Scientist: The target is a Rhodospirillaceae bacterium protein annotated as an antibiotic biosynthesis monooxygenase. Its sequence is MQAAIATLTAKEGAVDDLLAVGQEMAAAVNANEPGCLSYEVFKGEEANTIVFVERYENEAATEAHRNSDHFKTIGARMGPFMAARPAVLRLSDE

Our starting nanobody, numbered sequentially along its chain, is QVQLQESGGGLVQAGGSLRLSCAASGNPVSDLDMGWYRQAPGKEREFVAAIWFLGGTYYADSVKGRFTISRDNAKNTVYLQMNSLKPEDTAVYYCASDDDEYWGQGTQVTVSS

Predicted complex (target, then binder):
Amino acid sequence: MQAAIATLTAKEGAVDDLLAVGQEMAAAVNANEPGCLSYEVFKGEEANTIVFVERYENEAATEAHRNSDHFKTIGARMGPFMAARPAVLRLSDE
Amino acid sequence: QVQLQESGGGLVQAGGSLRLSCAASGNPVSDLDMGWYRQAPGKEREFVAAIWFLGGTYYADSVKGRFTISRDNAKNTVYLQMNSLKPEDTAVYYCASDDDEYWGQGTQVTVSS
Repeated sequence: MQAAIATLTAKEGAVDDLLAVGQEMAAAVNANEPGCLSYEVFKGEEANTIVFVERYENEAATEAHRNSDHFKTIGARMGPFMAARPAVLRLSDE
Repeated sequence: QVQLQESGGGLVQAGGSLRLSCAASGNPVSDLDMGWYRQAPGKEREFVAAIWFLGGTYYADSVKGRFTISRDNAKNTVYLQMNSLKPEDTAVYYCASDDDEYWGQGTQVTVSS
């Protein structure tokens, strides 16, 4: 099993817009990625952050997420709201 | 494995410009988070600029408005256009990818007054 914790920092005043796009991402992932065990978005503890908590069956499922059309399309819409590239913590039970 | 090779460094007068290149192999740059970092003698390595694989660009405050990161997917290369160079920009510049897992060897930039 693989997991990721992705923290995105919004530009000032953009966190609600970023969260809305993040919620679209979560809906698309849950609908279209059978190898994704869970994909959830939260407001972070830090102001202007959102956090994705992601779980994948295996490495192939993690790669399928990264290569999916919905990830690329929806993900590109997040960029204008972000103050920095995502900070990603990658986890494995091995 | 991703391999990165920087080029374009050199000696330039203050106020001048340079363009650094980072040629990637192993993976398309369109699939990579790419960044530029620099290290001056006796200092910690510091962030300069990044391009997220989905297209966003980000800059350290010290370089905003002067430096521009870009990429050319056809050449599998990331660029750092450095304008209005100052002596304090003197450093070894490194490119890095995938959460800084892969690093180039560095290219020296020296800005003279």

What is the site like?

Colleague: It spans a helical stretch including the target's Arg66, Phe71, Lys72 and Gly75, a loop from Met82 to Pro86, and a strand carrying Val88 and Arg90. All structures and binding changes here are a model's predictions, not observations. Each design mutates the best nanobody so far, the incumbent, and is compared with it.

Scientist: Asp99 in the nanobody's CDR3 forms a salt bridge with target Arg90. What does Asp99Asn do?

Colleague: It is predicted to be tolerated, with no real gain, so the starting design stays. Asn99 gives up the salt bridge and hydrogen-bonds to the backbone of target Val88. The charge here seems dispensable.

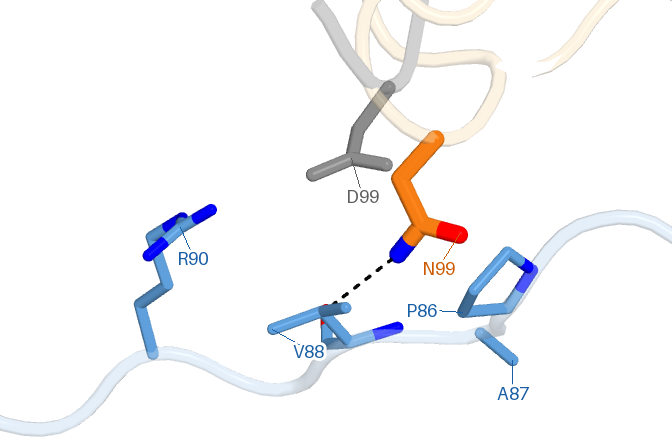
Asp99Asn near target Val88 and Arg90, with the old side chain gray, the new one orange and target residues blue. Here and below, any dashes link polar atoms that lie close in one sampled model; the text follows the consensus of the predictions, so the two can differ.

Scientist: What about Leu54Gly, Gly56Ser and Tyr58Phe in CDR2, with Asp99Leu? Leu54 lies against target Phe71, Lys72 and Gly75, Gly56 has no stable contact, Tyr58 covers target Met82 through Arg85, and Asp99 pairs with Arg90.

Colleague: Predicted affinity increases greatly, and all four mutations enter the incumbent. The nanobody shifts position. Gly54 grazes target Ala76, Ser56 meets Gly79, and Phe58 covers Met82 through Ala84. Leu99 rests on target Pro86 and Val88, while its backbone hydrogen-bonds to Arg90. The nanobody's Asp31 and Asp33 gain salt bridges to target Lys72 and Arg85, respectively, though Asp31 and Phe53 lose Arg66. Leucine plausibly suits that nonpolar patch, but no single mutation can take the credit.

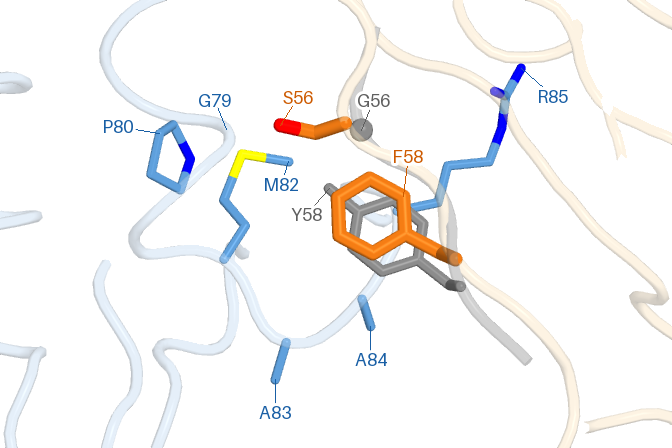
Tyr58Phe and Gly56Ser beside target Gly79 and Met82 through Arg85.

Scientist: Take Phe53Gln, Gly54Tyr, Leu99Met and Asp100Trp. Phe53 now contacts target Phe71, Gly75 and Ala76, Gly54 grazes Ala76, Leu99 sits on Pro86 and Val88, and Asp100 pairs with Arg85.

Colleague: The set is predicted to be severely damaging and is dropped. No reliable binding arrangement emerges, so there are no new contacts to read. Making position 53 polar while removing a partner for target Arg85 could contribute.

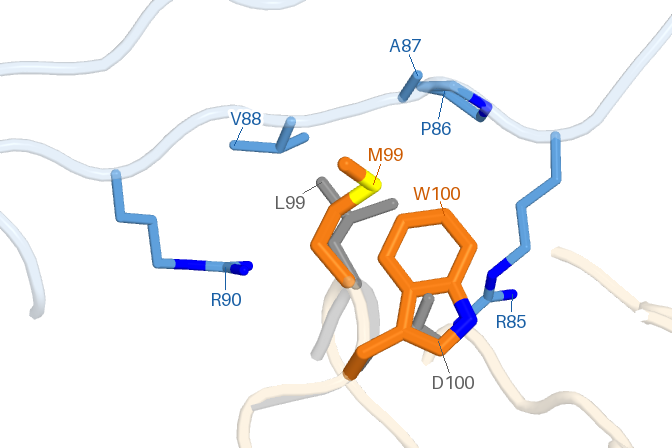
Leu99Met and Asp100Trp overlaid on the earlier pose, near target Arg85, Pro86 and Val88.

Scientist: And Asp33Glu in CDR1, with Gly54Pro, Ser56Gly and Leu99Pro? The old residues touch target Arg85, Ala76, Gly79 and the Pro86–Val88 patch, respectively.

Colleague: This design is far inferior by the score. Glu33 keeps the salt bridge and Pro54 still skims target Ala76, but Gly56 loses Gly79 and Pro99 only brushes Arg85. The nanobody's Trp52 also loses a hydrogen bond to the backbone of target Gly75. Proline lacks an amide hydrogen and restricts the loop, which may explain the lost bond from position 99 to Arg90. A few new contacts elsewhere apparently cannot compensate.

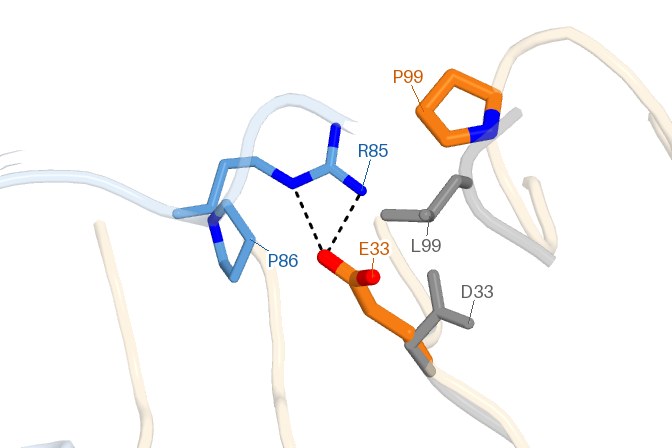
Leu99Pro and Asp33Glu near target Arg85 and Pro86, with the old binder overlaid on the new pose.

Scientist: How does Leu99Phe fare alone, replacing the leucine on target Pro86 and Val88?

Colleague: Predicted affinity is essentially unchanged, and leucine stays. Phe99 keeps target Val88 and the backbone bond to Arg90, trading Pro86 for Arg66 and Phe71. The nanobody's Asp98 replaces Glu101 as partner to target Arg66. Position 99 seems to accommodate either hydrophobic shape.

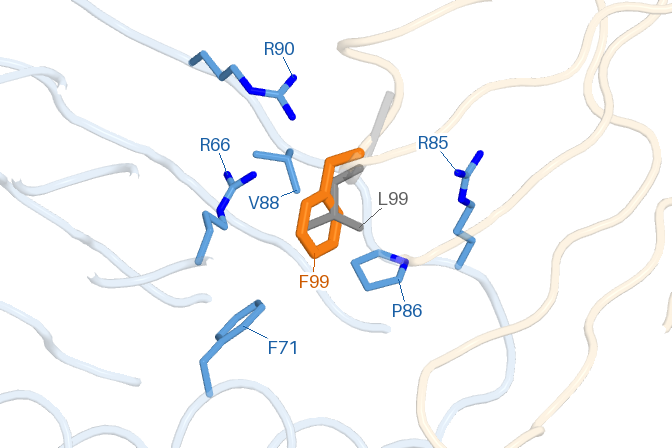
Leu99Phe among target Arg66, Phe71, Pro86 and Val88.

Scientist: Consider Asp33Glu, Asp98Arg, Leu99Ile and Glu101Trp. Asp33 pairs with target Arg85, Asp98 has a backbone hydrogen bond with Arg90, Leu99 covers Pro86 and Val88, and Glu101 pairs with Arg66.

Colleague: Together they are predicted to weaken binding greatly, and the model cannot place the nanobody with confidence. CDR3 loses two negative charges and gains a positive one near the target's arginines, an electrostatic mismatch that may be responsible.

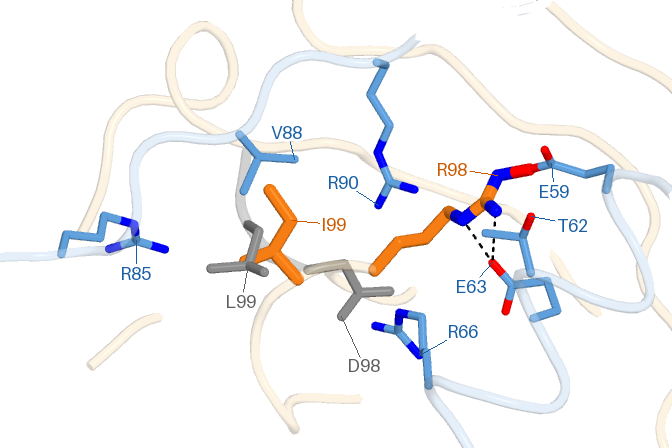
Asp98Arg and Leu99Ile near target Arg66, Val88 and Arg90.

Scientist: What of Asp33Ser, Ser56Thr, Phe58Val and Asp98Gly? The old residues contact target Arg85, Gly79, Met82 through Ala84, and Arg90, in that order.

Colleague: That combination is computed to be highly unfavorable, with no dependable pose. Valine offers the target loop less surface than an aromatic ring, and glycine may loosen CDR3, but these remain guesses.

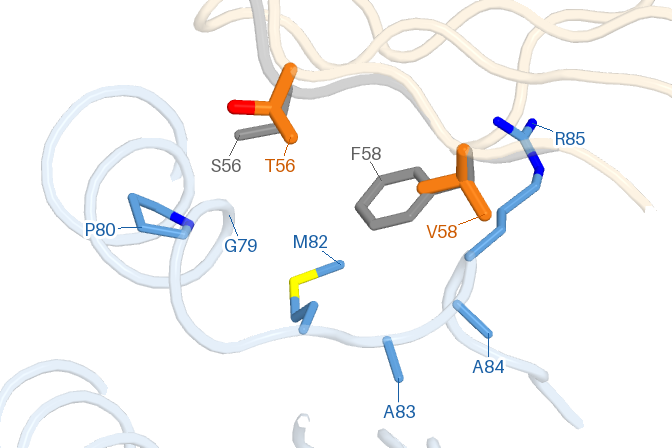
Phe58Val and Ser56Thr overlaid on the earlier pose, beside target Gly79 and Met82 through Ala84.

Scientist: Suppose we have Asp31Glu, Asp33Leu, Phe58Asp and Glu101Tyr. The three acids pair with target Lys72, Arg85 and Arg66, respectively, and Phe58 lies on Met82 through Ala84.

Colleague: Predicted affinity decreases sharply, and the placement is again uncertain. Two salt-bridging acids go, and a charge replaces a ring that faced methionine and alanines. Either could hurt.

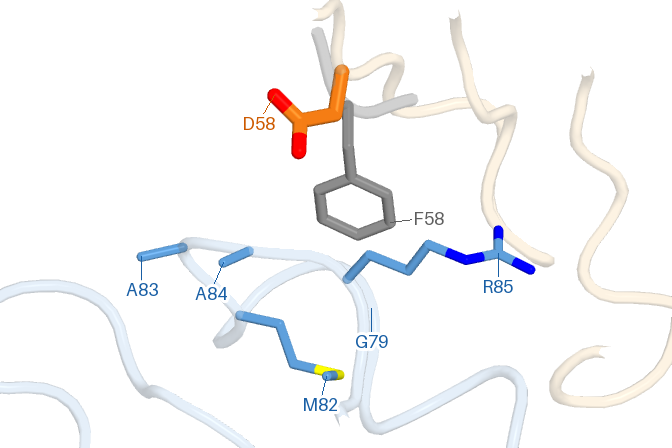
Phe58Asp beside target Met82, Ala83 and Ala84.

Scientist: Phe53 rests against target Phe71, Gly75 and Ala76. What happens with Phe53Leu?

Colleague: It is predicted to strengthen binding, and it joins the incumbent. Leu53 touches the same three target residues, so the contacts alone don't explain the gain. Perhaps a smaller, aliphatic side chain fits this helix face more comfortably.

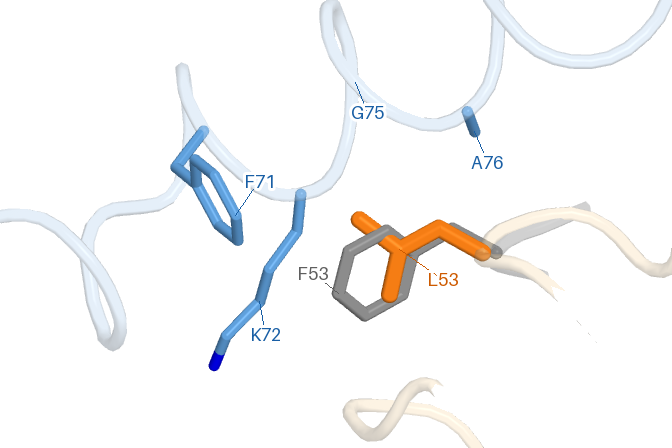
Phe53Leu against target Phe71, Gly75 and Ala76.

Scientist: And Asn27Ser, where the CDR1 asparagine only skims target Asn67?

Colleague: It is computed to be neutral and is not kept. Ser27 has no stable target contact, suggesting that the original touch adds little.

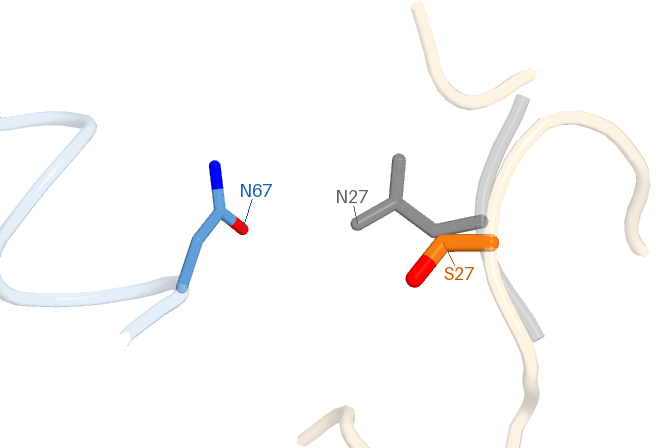
Asn27Ser near target Asn67.

Scientist: In this incumbent, Asp33 no longer holds a steady contact with the target. What about Asp33Ser alone?

Colleague: The mutation is predicted to be tolerated without benefit, so aspartate remains. Ser33 makes no lasting contact either, while the nanobody's Trp52 gains packing against target Gly75. The acid at 33 looks optional in this background.

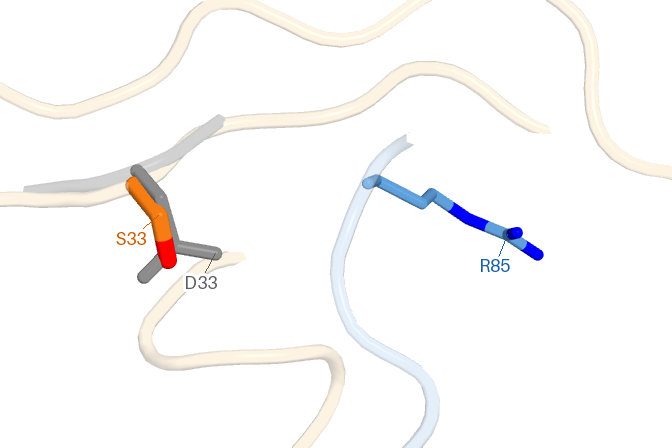
Asp33Ser near target Arg85.

Scientist: Now Asp31Lys, Trp52Tyr, Phe58Trp and Asp98Arg. Asp31 pairs with target Lys72, and Trp52 bonds to the Gly75 backbone while touching Met82 and Pro86. Phe58 spans target Met82 through Arg85, and Asp98 has its backbone bond with Arg90.

Colleague: They are predicted to be very damaging, leaving no trustworthy pose. Two charge reversals face an already positive site, and tyrosine may not reproduce the indole's packing and hydrogen bond. Their effects cannot be separated.

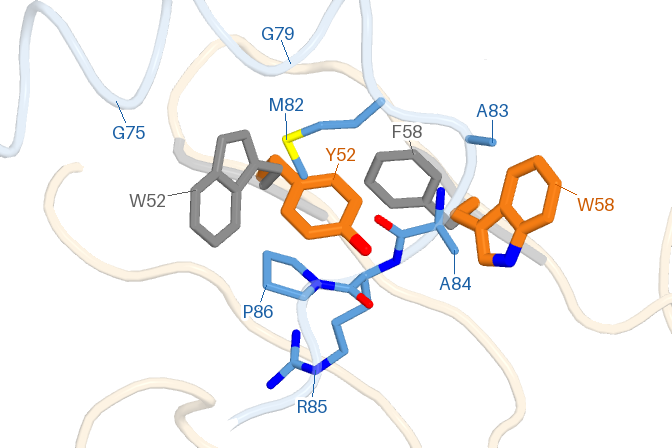
Trp52Tyr and Phe58Trp overlaid on the earlier pose, near target Gly75 and Met82 through Pro86.

Scientist: How about Asp31Thr, Gly35Asn, Leu53Arg and Gly54Leu? Asp31 pairs with target Lys72, Gly35 in CDR1 has no stable contact, Leu53 lies on Phe71, Gly75 and Ala76, and Gly54 grazes Ala76.

Colleague: The design is much inferior by the score. Asn35 hydrogen-bonds to target Arg85 and Leu54 takes over the helix patch, but Thr31 loses Lys72, and Arg53 sits near Arg66, where it probably meets repulsion. The nanobody's Trp52 and Asp98 lose their hydrogen bonds, and Ser56 leaves target Gly79.

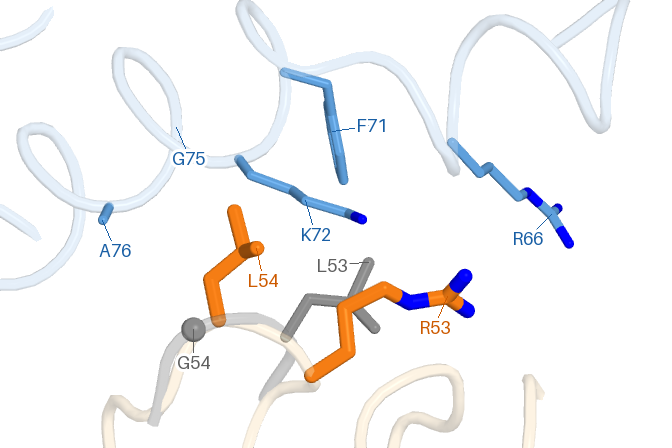
Leu53Arg and Gly54Leu near target Arg66, Phe71 and Ala76, with the old binder overlaid on the new pose.

Scientist: What does Asp31Asn do alone, given the aspartate's packing and salt bridge with target Lys72?

Colleague: Predicted affinity hardly moves, and the incumbent stands. Asn31 still lies against the lysine, without the salt bridge. That charge pair seems to add little, perhaps because water competes for it.

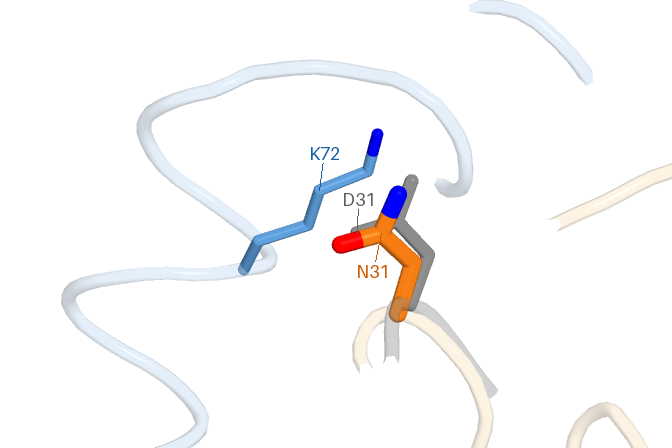
Asp31Asn beside target Lys72.

Scientist: Take Asn27Asp, Asp31Asn, Leu53Phe and Gly54Asp together. Asn27 skims target Asn67, Asp31 pairs with Lys72, Leu53 covers Phe71, Gly75 and Ala76, and Gly54 grazes Ala76.

Colleague: The result is computed to be unfavorable. Asp27 forms a salt bridge with target Lys72, which Asn31 still touches. Phe53 keeps the same partners and Asp54 presses on target Ala76, while the nanobody's Ser56 loses Gly79. Undoing the helpful leucine probably accounts for part of the decline, and an acid against alanine may add to it.

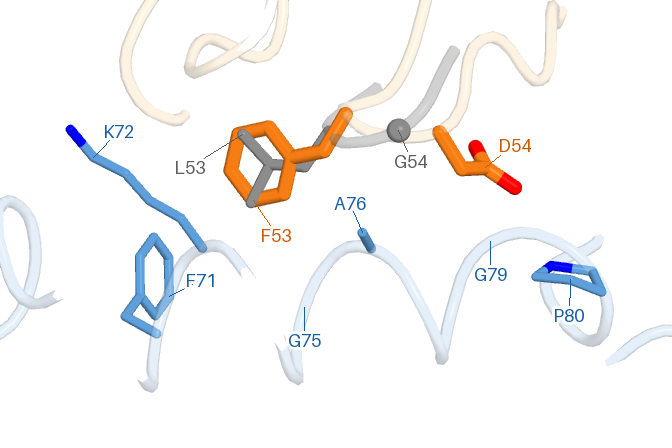
Leu53Phe and Gly54Asp near target Phe71, Gly75 and Ala76.

Scientist: And Asn27Thr, Phe58Val, Asp100Glu and Glu101Gln? Asn27 skims target Asn67, Phe58 covers Met82 through Arg85, Asp100 pairs with Arg85, and Glu101 now pairs with both Arg66 and Arg90.

Colleague: Predicted affinity decreases. Thr27 has no stable contact, and Val58 reaches only target Ala84. Glu100 switches to target Arg66, and Gln101 touches Arg90 but forms no salt bridges. Thinner coverage of the loop and fewer charge pairs are both plausible causes.

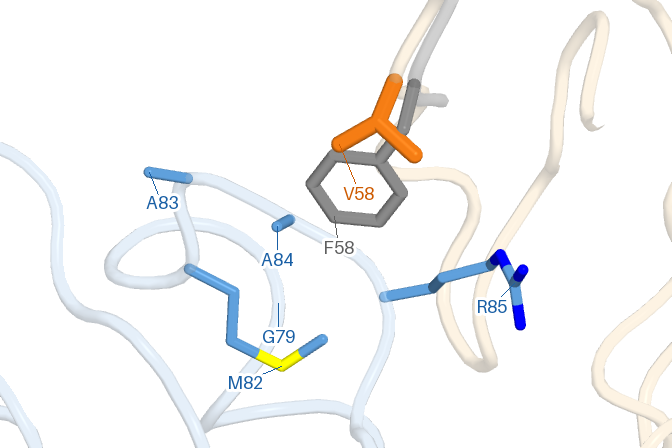
Phe58Val beside target Met82 through Arg85.

Scientist: What about Asp31Asn, Phe58Trp, Ala96Arg and Glu101Ser? Asp31 pairs with target Lys72, Phe58 covers Met82 through Arg85, Ala96 in CDR3 has no stable contact, and Glu101 bridges Arg66 and Arg90.

Colleague: These are predicted to weaken binding, so the incumbent stays. Asn31 still touches target Lys72, and Trp58 keeps the loop contacts while adding hydrogen bonds to the backbone of Met82 and Ala83. Neither Arg96 nor Ser101 holds onto the target. Losing the glutamate's salt bridges and adding positive charge may outweigh anything tryptophan offers.

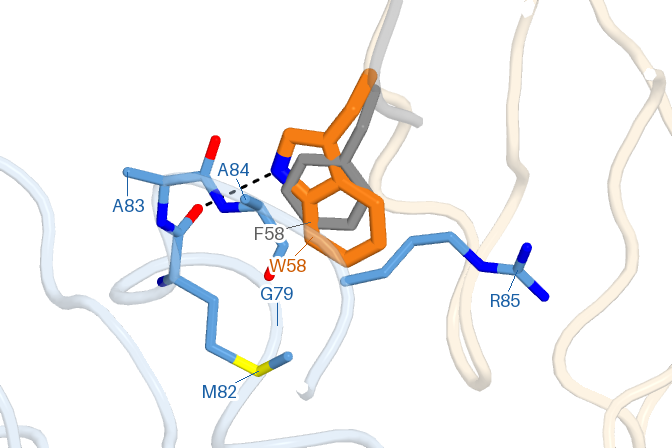
Phe58Trp beside target Met82 through Arg85.

Scientist: Which design is best overall?

Colleague: The one carrying Phe53Leu, Leu54Gly, Gly56Ser, Tyr58Phe and Asp99Leu. It is far superior to the start by the score, with a confidently predicted interface. Its sequence is QVQLQESGGGLVQAGGSLRLSCAASGNPVSDLDMGWYRQAPGKEREFVAAIWLGGSTFYADSVKGRFTISRDNAKNTVYLQMNSLKPEDTAVYYCASDLDEYWGQGTQVTVSS

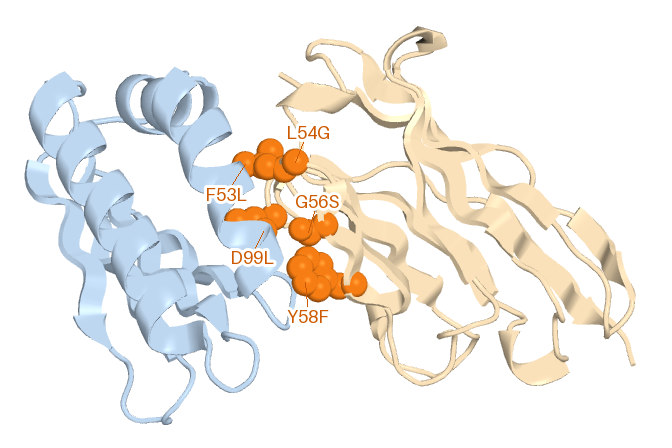
The final complex, with the target pale blue, the binder pale orange and side chains that differ from the start as orange spheres.

Scientist: So what does this target want from a binder?

Colleague: The predictions favor nonpolar packing with acidic residues alongside. In CDR2, that means leucine at 53 against the target's Phe71, Gly75 and Ala76, Trp52 bonding to Gly75 and touching Met82 and Pro86, and an aromatic ring at 58 over Met82 through Arg85. Small residues at 54 and 56 accompany this fit, and the framework's Phe47 and Ala50 rest on target Arg85.

In CDR3, they favor leucine or phenylalanine at 99 against target Val88, backbone bonds from 98 and 99 to Arg90, Asp100 facing Arg85, and Glu101 facing Arg66 and Arg90. Positions 27, 31 and 33 each tolerate a small, neutral polar replacement.

They disfavor added positive charge, loss of the CDR3 acids, proline at 99, polar residues at 53, and valine or aspartate at 58. Those warnings come from designs with several mutations, so each is less certain than the preference for leucine over phenylalanine at 53.